Student: The target is a hemerythrin-like domain-containing protein from Candidatus Lambdaproteobacteria.

Target sequence: MGSAVWSADLEVGLLWQDHQHKRFFVIRDQLARSSKLEDKRSFKLALLQLENYVQDHFSLEEIYMNQSNYPGSADHFKEHQIFIHKLNRAKREFKLYLKELAEEGYTGTNPWLDLSLDLEIWFVEHINGTDRRLANWIISHPVQPT

Starting minibinder: QRERELQEEYARKRAEFLSEWIAAVAAEQPDEARIARLRREVLGLHEKLNGDPEDAALFGEQLDEFERLAEEARQ

Predicted starting complex, target first:
């Protein structure tokens, strides 16, 4: 399974949500590149951006679900918690790798590409399924500005 | 635990302000004063959650990009 690339087929029809979905792939590429180059500063910065993205993207969807009385809210929230758990596990494993890399005699390989592929596969499935259902609901049940 | 609770409150408030900012930016008749005020609230809380100046600048650029996309969508 190769790396996914953003395409118009992933668009769900909401301006801010589509903008946010595109940003995931930009951040994913920054993490992959900085990990390969072993550029610790760039990797730290890209990881902060991913954490900000996750906080903003999921929180905004959850606010939207509440405002629109979305019937799928509980299942959607559960998927967000699953992704957060996966992200936290990936961060812990990469941090452990960095500690072990500094030890004499270390023989392990950089796990980031495999860890990030798992996150990417999950996120693309989330966009195409769960986020698309939310977007279709929002489009059919618009929340009026006040 | 106290520090964790404060960080969680900052994150919740930031998301609430960001949601309002998104709606204000995407409105048919954007209220520029409200947009500027909400942007300041979001950026202020972002800095409290994350003290890295380069990350803050990149986040600000992301807000700028969305403002451009929303303006293009109105055209």
């Amino acid at each position: 399974m190769g790396s996914a690339v953003w395409s118009a087929d992933l668009e769900v029809g909401l301006l801010w949500q589509d903008h946010q979905h595109k940003r995931f792939f930009v951040i994913r590429d920054q993490l992959a590149r900085s990990s390969k180059l072993e550029d610790k500063r760039s990797f730290k910065l890209a990881l902060l951006q991913l954490e900000n993205y996750v906080q903003d993207h999921f929180s905004l969807e959850e606010i939207y679900m509440n405002q629109s009385n979305y019937p799928g809210s509980a299942d959607h929230f559960k998927e967000h918690q699953i992704f957060i758990h996966k992200l936290n596990r990936a961060k812990r494993e990469f941090k452990l790798y960095l500690k072990e890399l500094a030890e004499e005699g270390y023989t392990g390989t950089n796990p980031w590409l495999d860890l990030s592929l798992d996150l990417e596969i999950w996120f693309v499935e989330h966009i195409n399924g769960t986020d698309r259902r939310l977007a279709n609901w929002i489009i059919s049940h618009p929340v009026q500005p006040t | 635990q106290r520090e964790r609770e404060l960080q969680e409150e900052y994150a919740r408030k930031r998301a609430e302000f960001l949601s309002e900012w998104i709606a204000a930016v995407a409105a048919e008749q954007p209220d520029e004063a409200r947009i500027a005020r909400l942007r300041r609230e979001v950026l202020g809380l972002h800095e409290k959650l994350n003290g890295d100046p380069e990350d803050a600048a990149l986040f600000g650029e992301q807000l700028d990009e969305f403002e451009r996309l929303a303006e293009e969508a109105r055209q």

Tutor: None of these binders has been made or tested, so every structure and outcome is a prediction.

Student: The first trial changes the binder's Ala15 to Ile, Leu18 to Val, Ile22 to Glu and Phe66 to Tyr. What happens?

Tutor: It is predicted to bind far worse than the starting design, and it cannot be placed reliably on the target. Originally, Leu18 rests against the target's Asp56 and Leu60, Ile22 against Trp16 and Leu60, and Phe66 against Leu15, Trp16 and His19. Burying a charged glutamate there could be costly, but any of the changes may contribute.

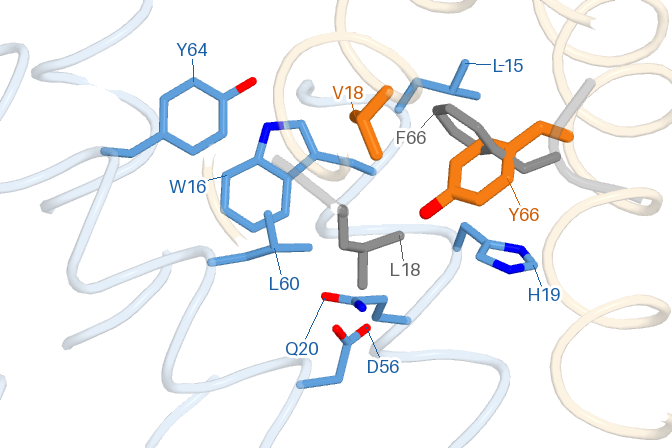
Binder Phe66 to Tyr and Leu18 to Val near the target's Trp16, His19 and Leu60, with old side chains gray, new ones orange and target residues blue. Throughout, dashed lines are the polar contacts of just the one model drawn; some don't hold up in repeat predictions, and the text doesn't count them.

Student: What about Arg14 to Met, Leu18 to Lys, Glu54 to Asp and Leu58 to Val?

Tutor: This ranks far worse, with no dependable docking position. In the starting design, Arg14 forms a salt bridge, a pairing of opposite charges, with the target's Asp56, and Glu54 forms another with Arg41. Methionine has no charge and aspartate has less reach, so both are at risk. Valine may also fall short of the target's Leu45 and Gln49, which Leu58 touches.

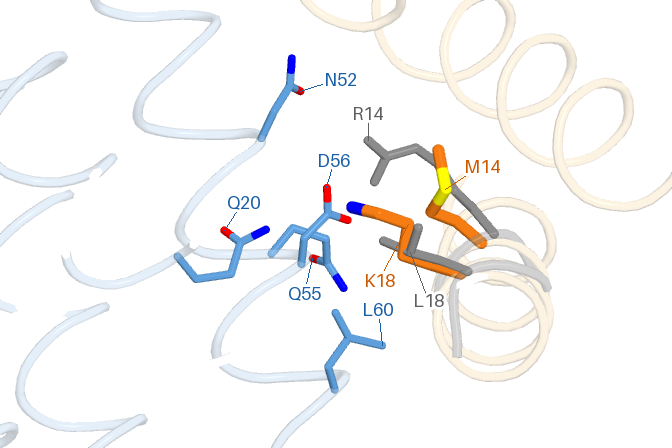
An overlay of binder Leu18 to Lys and Arg14 to Met near the target's Asp56 and Leu60.

Student: And Leu69 to Ala alone?

Tutor: It ranks about the same. Leu69, on the binder's third helix, lies against the target's Leu15 and His19, whereas alanine only grazes Leu15. Meanwhile, the binder's Gln62 gains a hydrogen bond to the target's Gln20. The leucine seems dispensable, but the change is not kept.

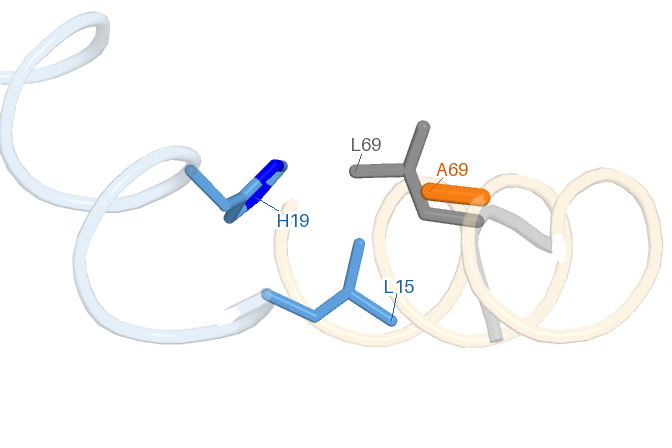
Binder Leu69 to Ala beside the target's Leu15 and His19.

Student: How does Ala73 to Val fare?

Tutor: Predicted binding is essentially unchanged. Valine turns a glancing touch on the target's Leu15 into proper packing, and the hydrogen bond from binder Gln62 to Gln20 appears again. An added contact need not bring a gain, and the starting design remains the current lead.

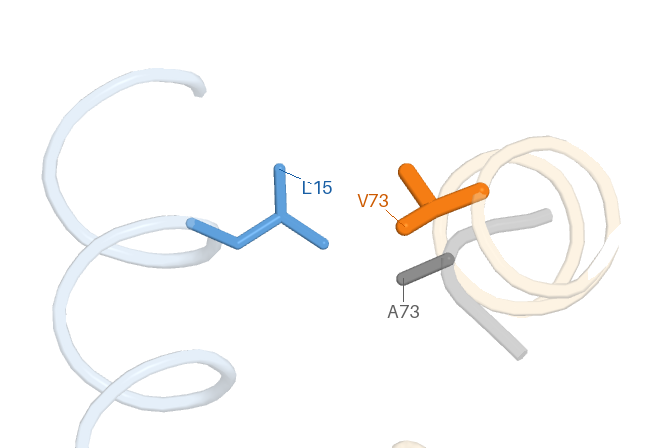
Binder Ala73 to Val beside the target's Leu15.

Student: What does Leu69 to Asp do?

Tutor: It is computed to be roughly neutral and is not adopted. Aspartate trades leucine's packing on the target's Leu15 and His19 for a hydrogen bond to His19. Since nonpolar, small and charged side chains all fare alike, this position appears tolerant.

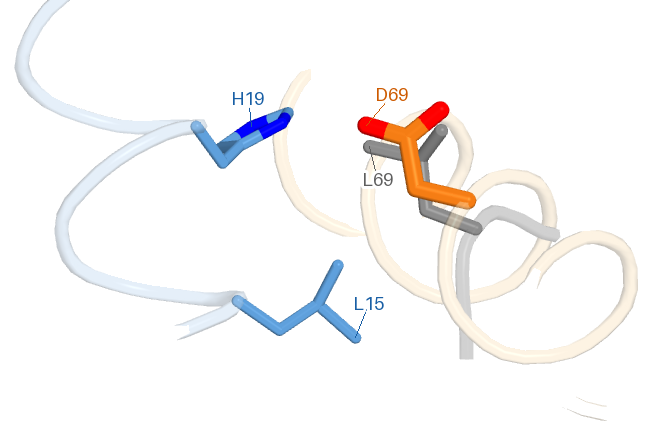
Binder Leu69 to Asp with the target's Leu15 and His19.

Student: Next come Arg14 to Leu, Asn50 to Met, Asp55 to Val and Glu65 to Ser.

Tutor: That variant is expected to be a much weaker binder, and its placement is uncertain. Leucine cannot replace Arg14's salt bridge to the target's Asp56, and valine cannot reproduce Asp55's hydrogen bond to Asn52. Serine may also miss His19, which Glu65 touches. These losses are plausible causes, though they cannot be separated.

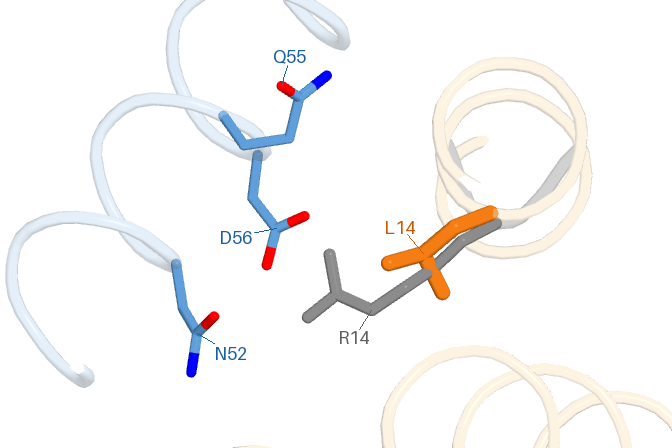
An overlay of binder Arg14 to Leu near the target's Asn52, Gln55 and Asp56.

Student: What of Asn50 to Tyr, Glu54 to Pro, Phe66 to Ala and Leu69 to Ala?

Tutor: The set is computed to be strongly unfavorable, and no trustworthy complex emerges. Proline removes the charge that pairs with the target's Arg41, while the alanines strip bulk from the patch around Leu15, Trp16 and His19. Leu69 to Ala is tolerated alone, so the trouble probably lies in the other changes or the combination.

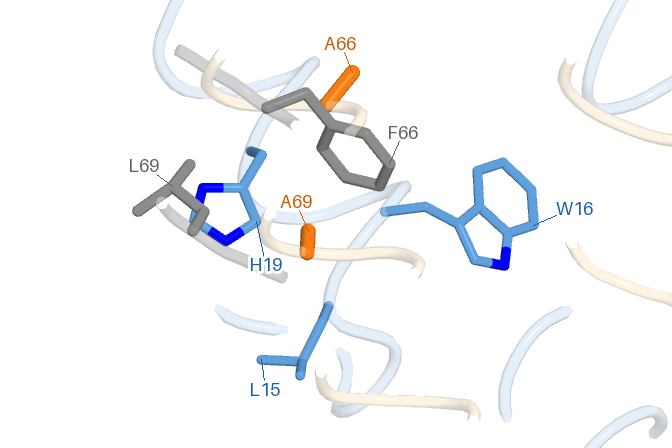
Binder Phe66 to Ala and Leu69 to Ala near the target's Leu15, Trp16 and His19.

Student: And Ala26 to Tyr?

Tutor: This is predicted to bind better, and it becomes the current lead. Alanine, on the first helix, makes no lasting contact. Tyrosine reaches the target's Leu15, Trp16 and His19 and hydrogen-bonds to His19. A broad ring with a polar tip appears to suit this mix of nonpolar surface and histidine.

The binder's Phe66 exchanges Leu15 for Gln20, its His46 leaves the target's Asn52, and its Asp52 leaves Leu48, but the gain evidently outweighs those losses.

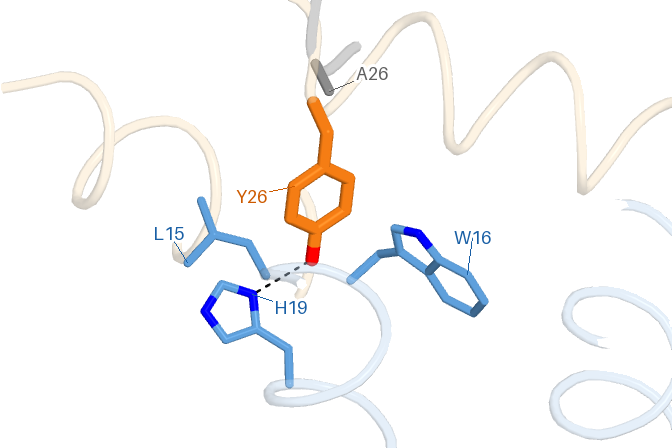
Binder Ala26 to Tyr with the target's Leu15, Trp16 and His19.

Student: From there, what about Leu18 to Phe, Ile22 to Thr, Tyr26 to Phe and Leu58 to Arg?

Tutor: It ranks far below the current lead, without a credible binding arrangement. Phenylalanine lacks the hydroxyl that Tyr26 offers the target's His19, and threonine brings less nonpolar surface to Trp16 and Leu60. Both leucines also sit in the interface, so the hydroxyl's own worth stays unknown.

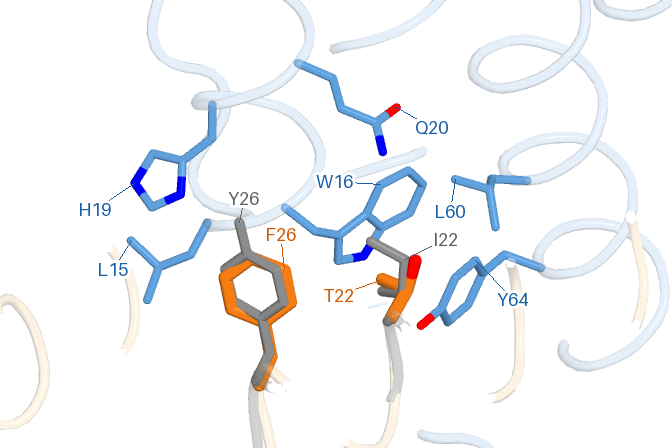
An overlay of binder Tyr26 to Phe and Ile22 to Thr near the target's Trp16, His19 and Leu60.

Student: How do Ser19 to Tyr and Glu65 to Tyr turn out?

Tutor: The pair is computed to be favorable, giving a new current lead. Ser19 touches only the target's Ile63, while tyrosine spreads across Leu60, Ile63, Tyr64 and Gln67, hydrogen-bonding to Gln67. Glu65 has no persistent contact by this stage, but Tyr65 leans on the target's Arg23, and aromatic rings often pair well with arginine. Either change could supply the gain.

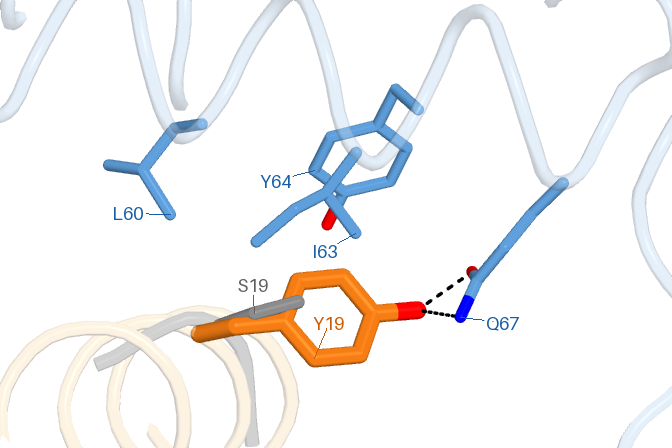
Binder Ser19 to Tyr with the target's Leu60, Ile63, Tyr64 and Gln67.

Student: What follows from Arg14 to Gln and Asp52 to Tyr?

Tutor: Predicted binding is far worse, and the binder finds no convincing position. Each change removes a charge from a salt bridge: Arg14's with the target's Asp56, and that of the loop residue Asp52 with the target's Arg41. Every variant replacing Arg14 so far ranks far worse, which is suggestive, although each carries other changes.

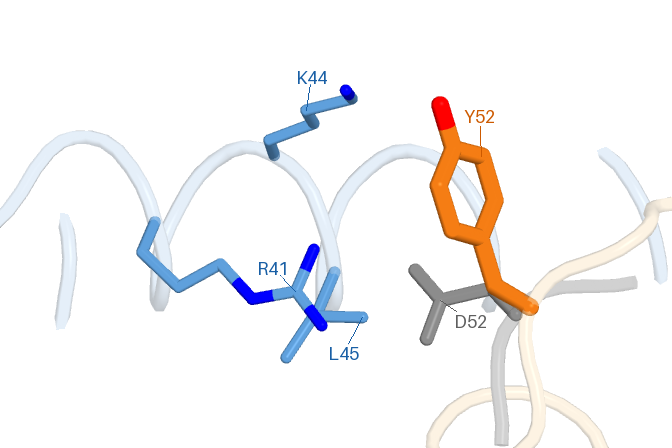
An overlay of binder Asp52 to Tyr near the target's Arg41, Lys44 and Leu45.

Student: And Tyr19 to Pro by itself?

Tutor: That is expected to be a far weaker binder. Of tyrosine's partners on the target, proline keeps only Ile63, and the hydrogen bond to Gln67 goes. The binder's Leu18 also loses Leu60, and its Gln62 loses Arg23. In this setting, the tyrosine seems to help seat the wider interface.

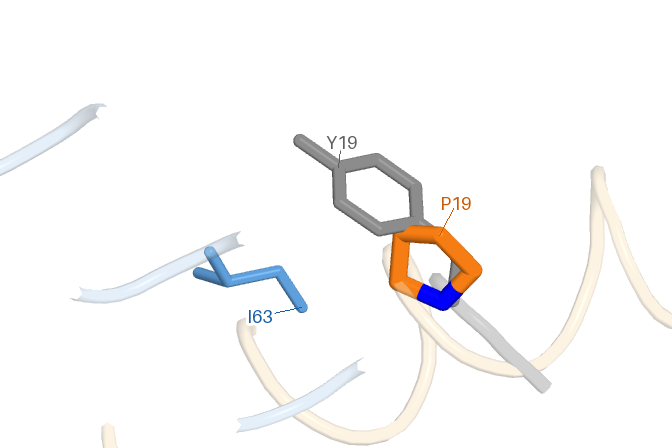
An overlay of binder Tyr19 to Pro beside the target's Ile63.

Student: What about Leu58 to Phe with Phe66 to Leu?

Tutor: It ranks much worse, and the binder shifts. Phe58 keeps the target's Gln49 but leaves Leu45 for Arg23 and Ile27. Leu66 touches Trp16 and His19, where phenylalanine touches His19, Gln20 and Arg23. Despite some new packing elsewhere, the binder's Tyr19 and Tyr26 lose their hydrogen bonds, and Tyr26 loses Trp16. The larger ring at 58 may force the move, but that is not isolated.

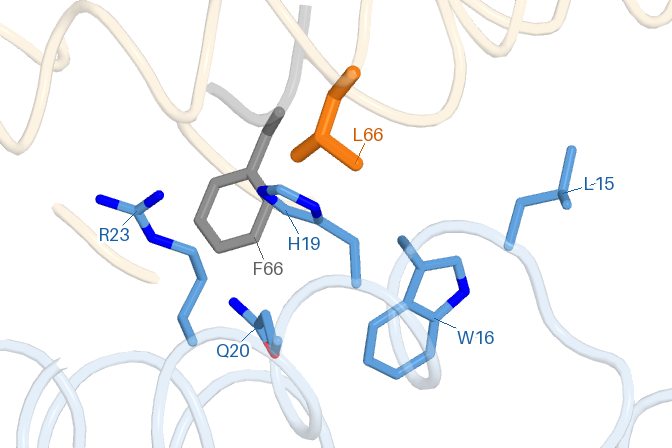
Binder Phe66 to Leu near the target's Trp16, His19, Gln20 and Arg23.

Student: Now take Tyr19 to Pro, Gln62 to Glu, Phe66 to Ser and Leu69 to Ala together.

Tutor: This combination is predicted to bind better and becomes the current lead. Gln62's hydrogen bond to the target's Arg23 gives way to a salt bridge from Glu62, which also hydrogen-bonds to Gln49. Ser66 makes no regular contact, while Ala69 still touches His19. The binder's Tyr65 now settles against His19 and hydrogen-bonds to its backbone, and Leu58 gains Leu48. Pro19 retains Leu60 and Ile63, though binder Leu18 loses Leu60 and Asp52 loses its bridge to Arg41.

Student: How does that fit with proline on its own?

Tutor: Its effect evidently depends on the other changes. The new charge pair may compensate, and smaller residues at 66 and 69 may let the helix sit closer. No single change can take the credit, and proline may simply be tolerated.

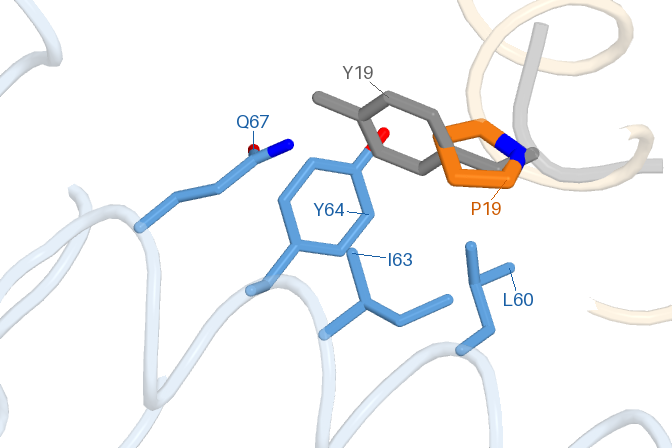
Binder Tyr19 to Pro with the target's Leu60, Ile63, Tyr64 and Gln67.

Student: What happens with Glu61 to Tyr and Ala73 to Leu?

Tutor: They are computed to be very unfavorable, and the binder docks differently. Ala73, which in the current lead sits against the target's Leu15, becomes a leucine touching Trp16 and His19 instead. Glu61 only brushes Arg23 and Gln49, and Tyr61 likewise only brushes Leu48, Gln49 and Asn52. Added bulk may disturb the fit.

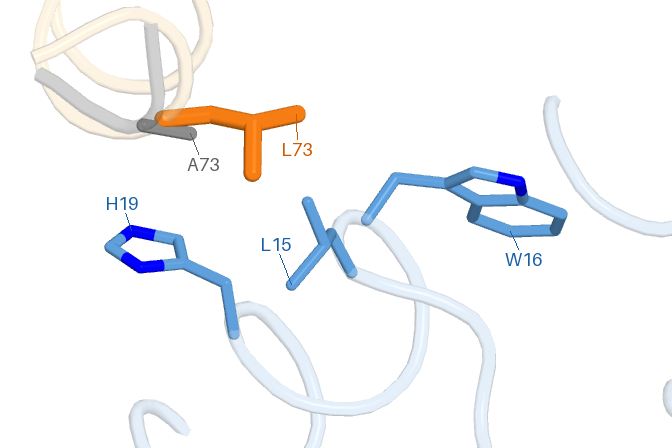
An overlay of binder Ala73 to Leu near the target's Leu15, Trp16 and His19.

Student: And Phe59 to Met?

Tutor: It ranks about level, so the current lead stays. Phenylalanine just skims the target's Asp56, and methionine has no consistent contact, suggesting that this position contributes little directly.

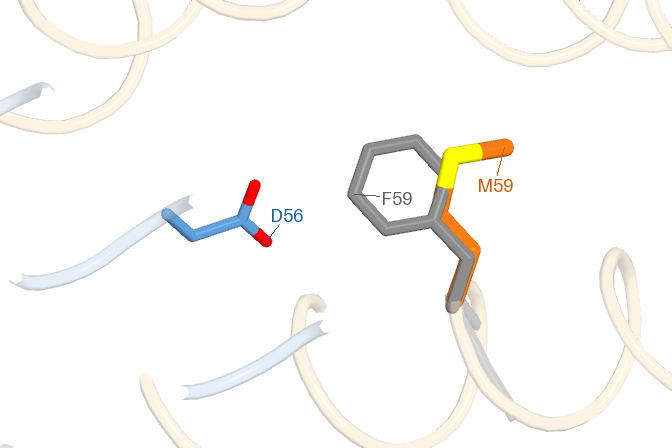
Binder Phe59 to Met near the target's Asp56.

Student: How about Glu61 to Trp and Ala73 to Tyr?

Tutor: That pair is predicted to bind worse. Trp61 loses glutamate's faint contacts with the target's Arg23 and Gln49, and Tyr73 touches Leu15 just as alanine does. The rings gain no new partners, but the contacts do not clearly explain the decline.

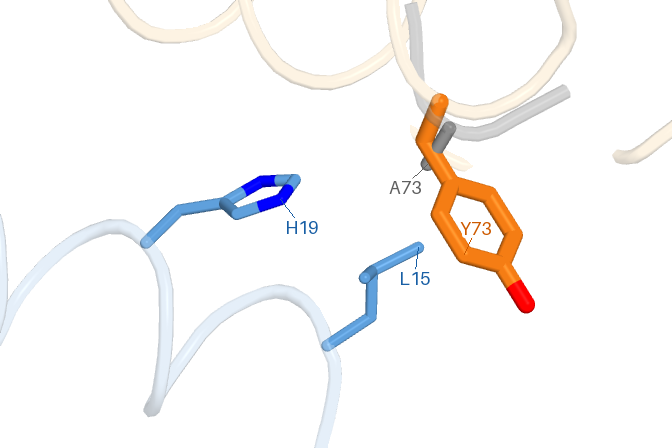
Binder Ala73 to Tyr beside the target's Leu15 and His19.

Student: Which design is best overall?

Tutor: The one carrying Ser19 to Pro, Ala26 to Tyr, Gln62 to Glu, Glu65 to Tyr, Phe66 to Ser and Leu69 to Ala. It ranks far better than the start, with a confidently predicted interface.

Final sequence: QRERELQEEYARKRAEFLPEWIAAVYAEQPDEARIARLRREVLGLHEKLNGDPEDAALFGEELDYSERAAEEARQ

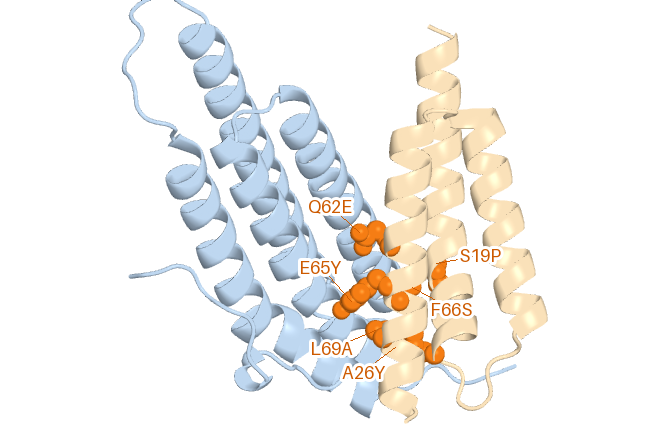
The whole final complex, with the target pale blue, the binder pale orange and side chains that differ from the start as orange spheres.

Student: So what does this target want from a binder?

Tutor: The predictions favor tyrosine at binder position 26, covering the target's Leu15, Trp16 and His19, the only gain traced to a single change. They also favor a second tyrosine, at 65, against His19 and Arg23. Nonpolar packing comes from binder Ile22 on Trp16 and Leu60, Leu18 on Asp56, and Leu58 on Leu48 and Gln49.

The favored design also matches charges: binder Arg14 with the target's Asp56, Glu54 with Arg41, and Glu62 with Arg23, while Asp55 hydrogen-bonds to Asn52. Support for these, and for the nonpolar residues, comes from grouped changes. Position 19 covers Leu60 and Ile63 with tyrosine, or with proline when accompanied by Glu62, Ser66 and Ala69. Positions 59 and 69 appear forgiving.

The predictions argue against stripping the matched charges, putting polar residues at 22, introducing proline at 19 alone, or enlarging 61 and 73 together.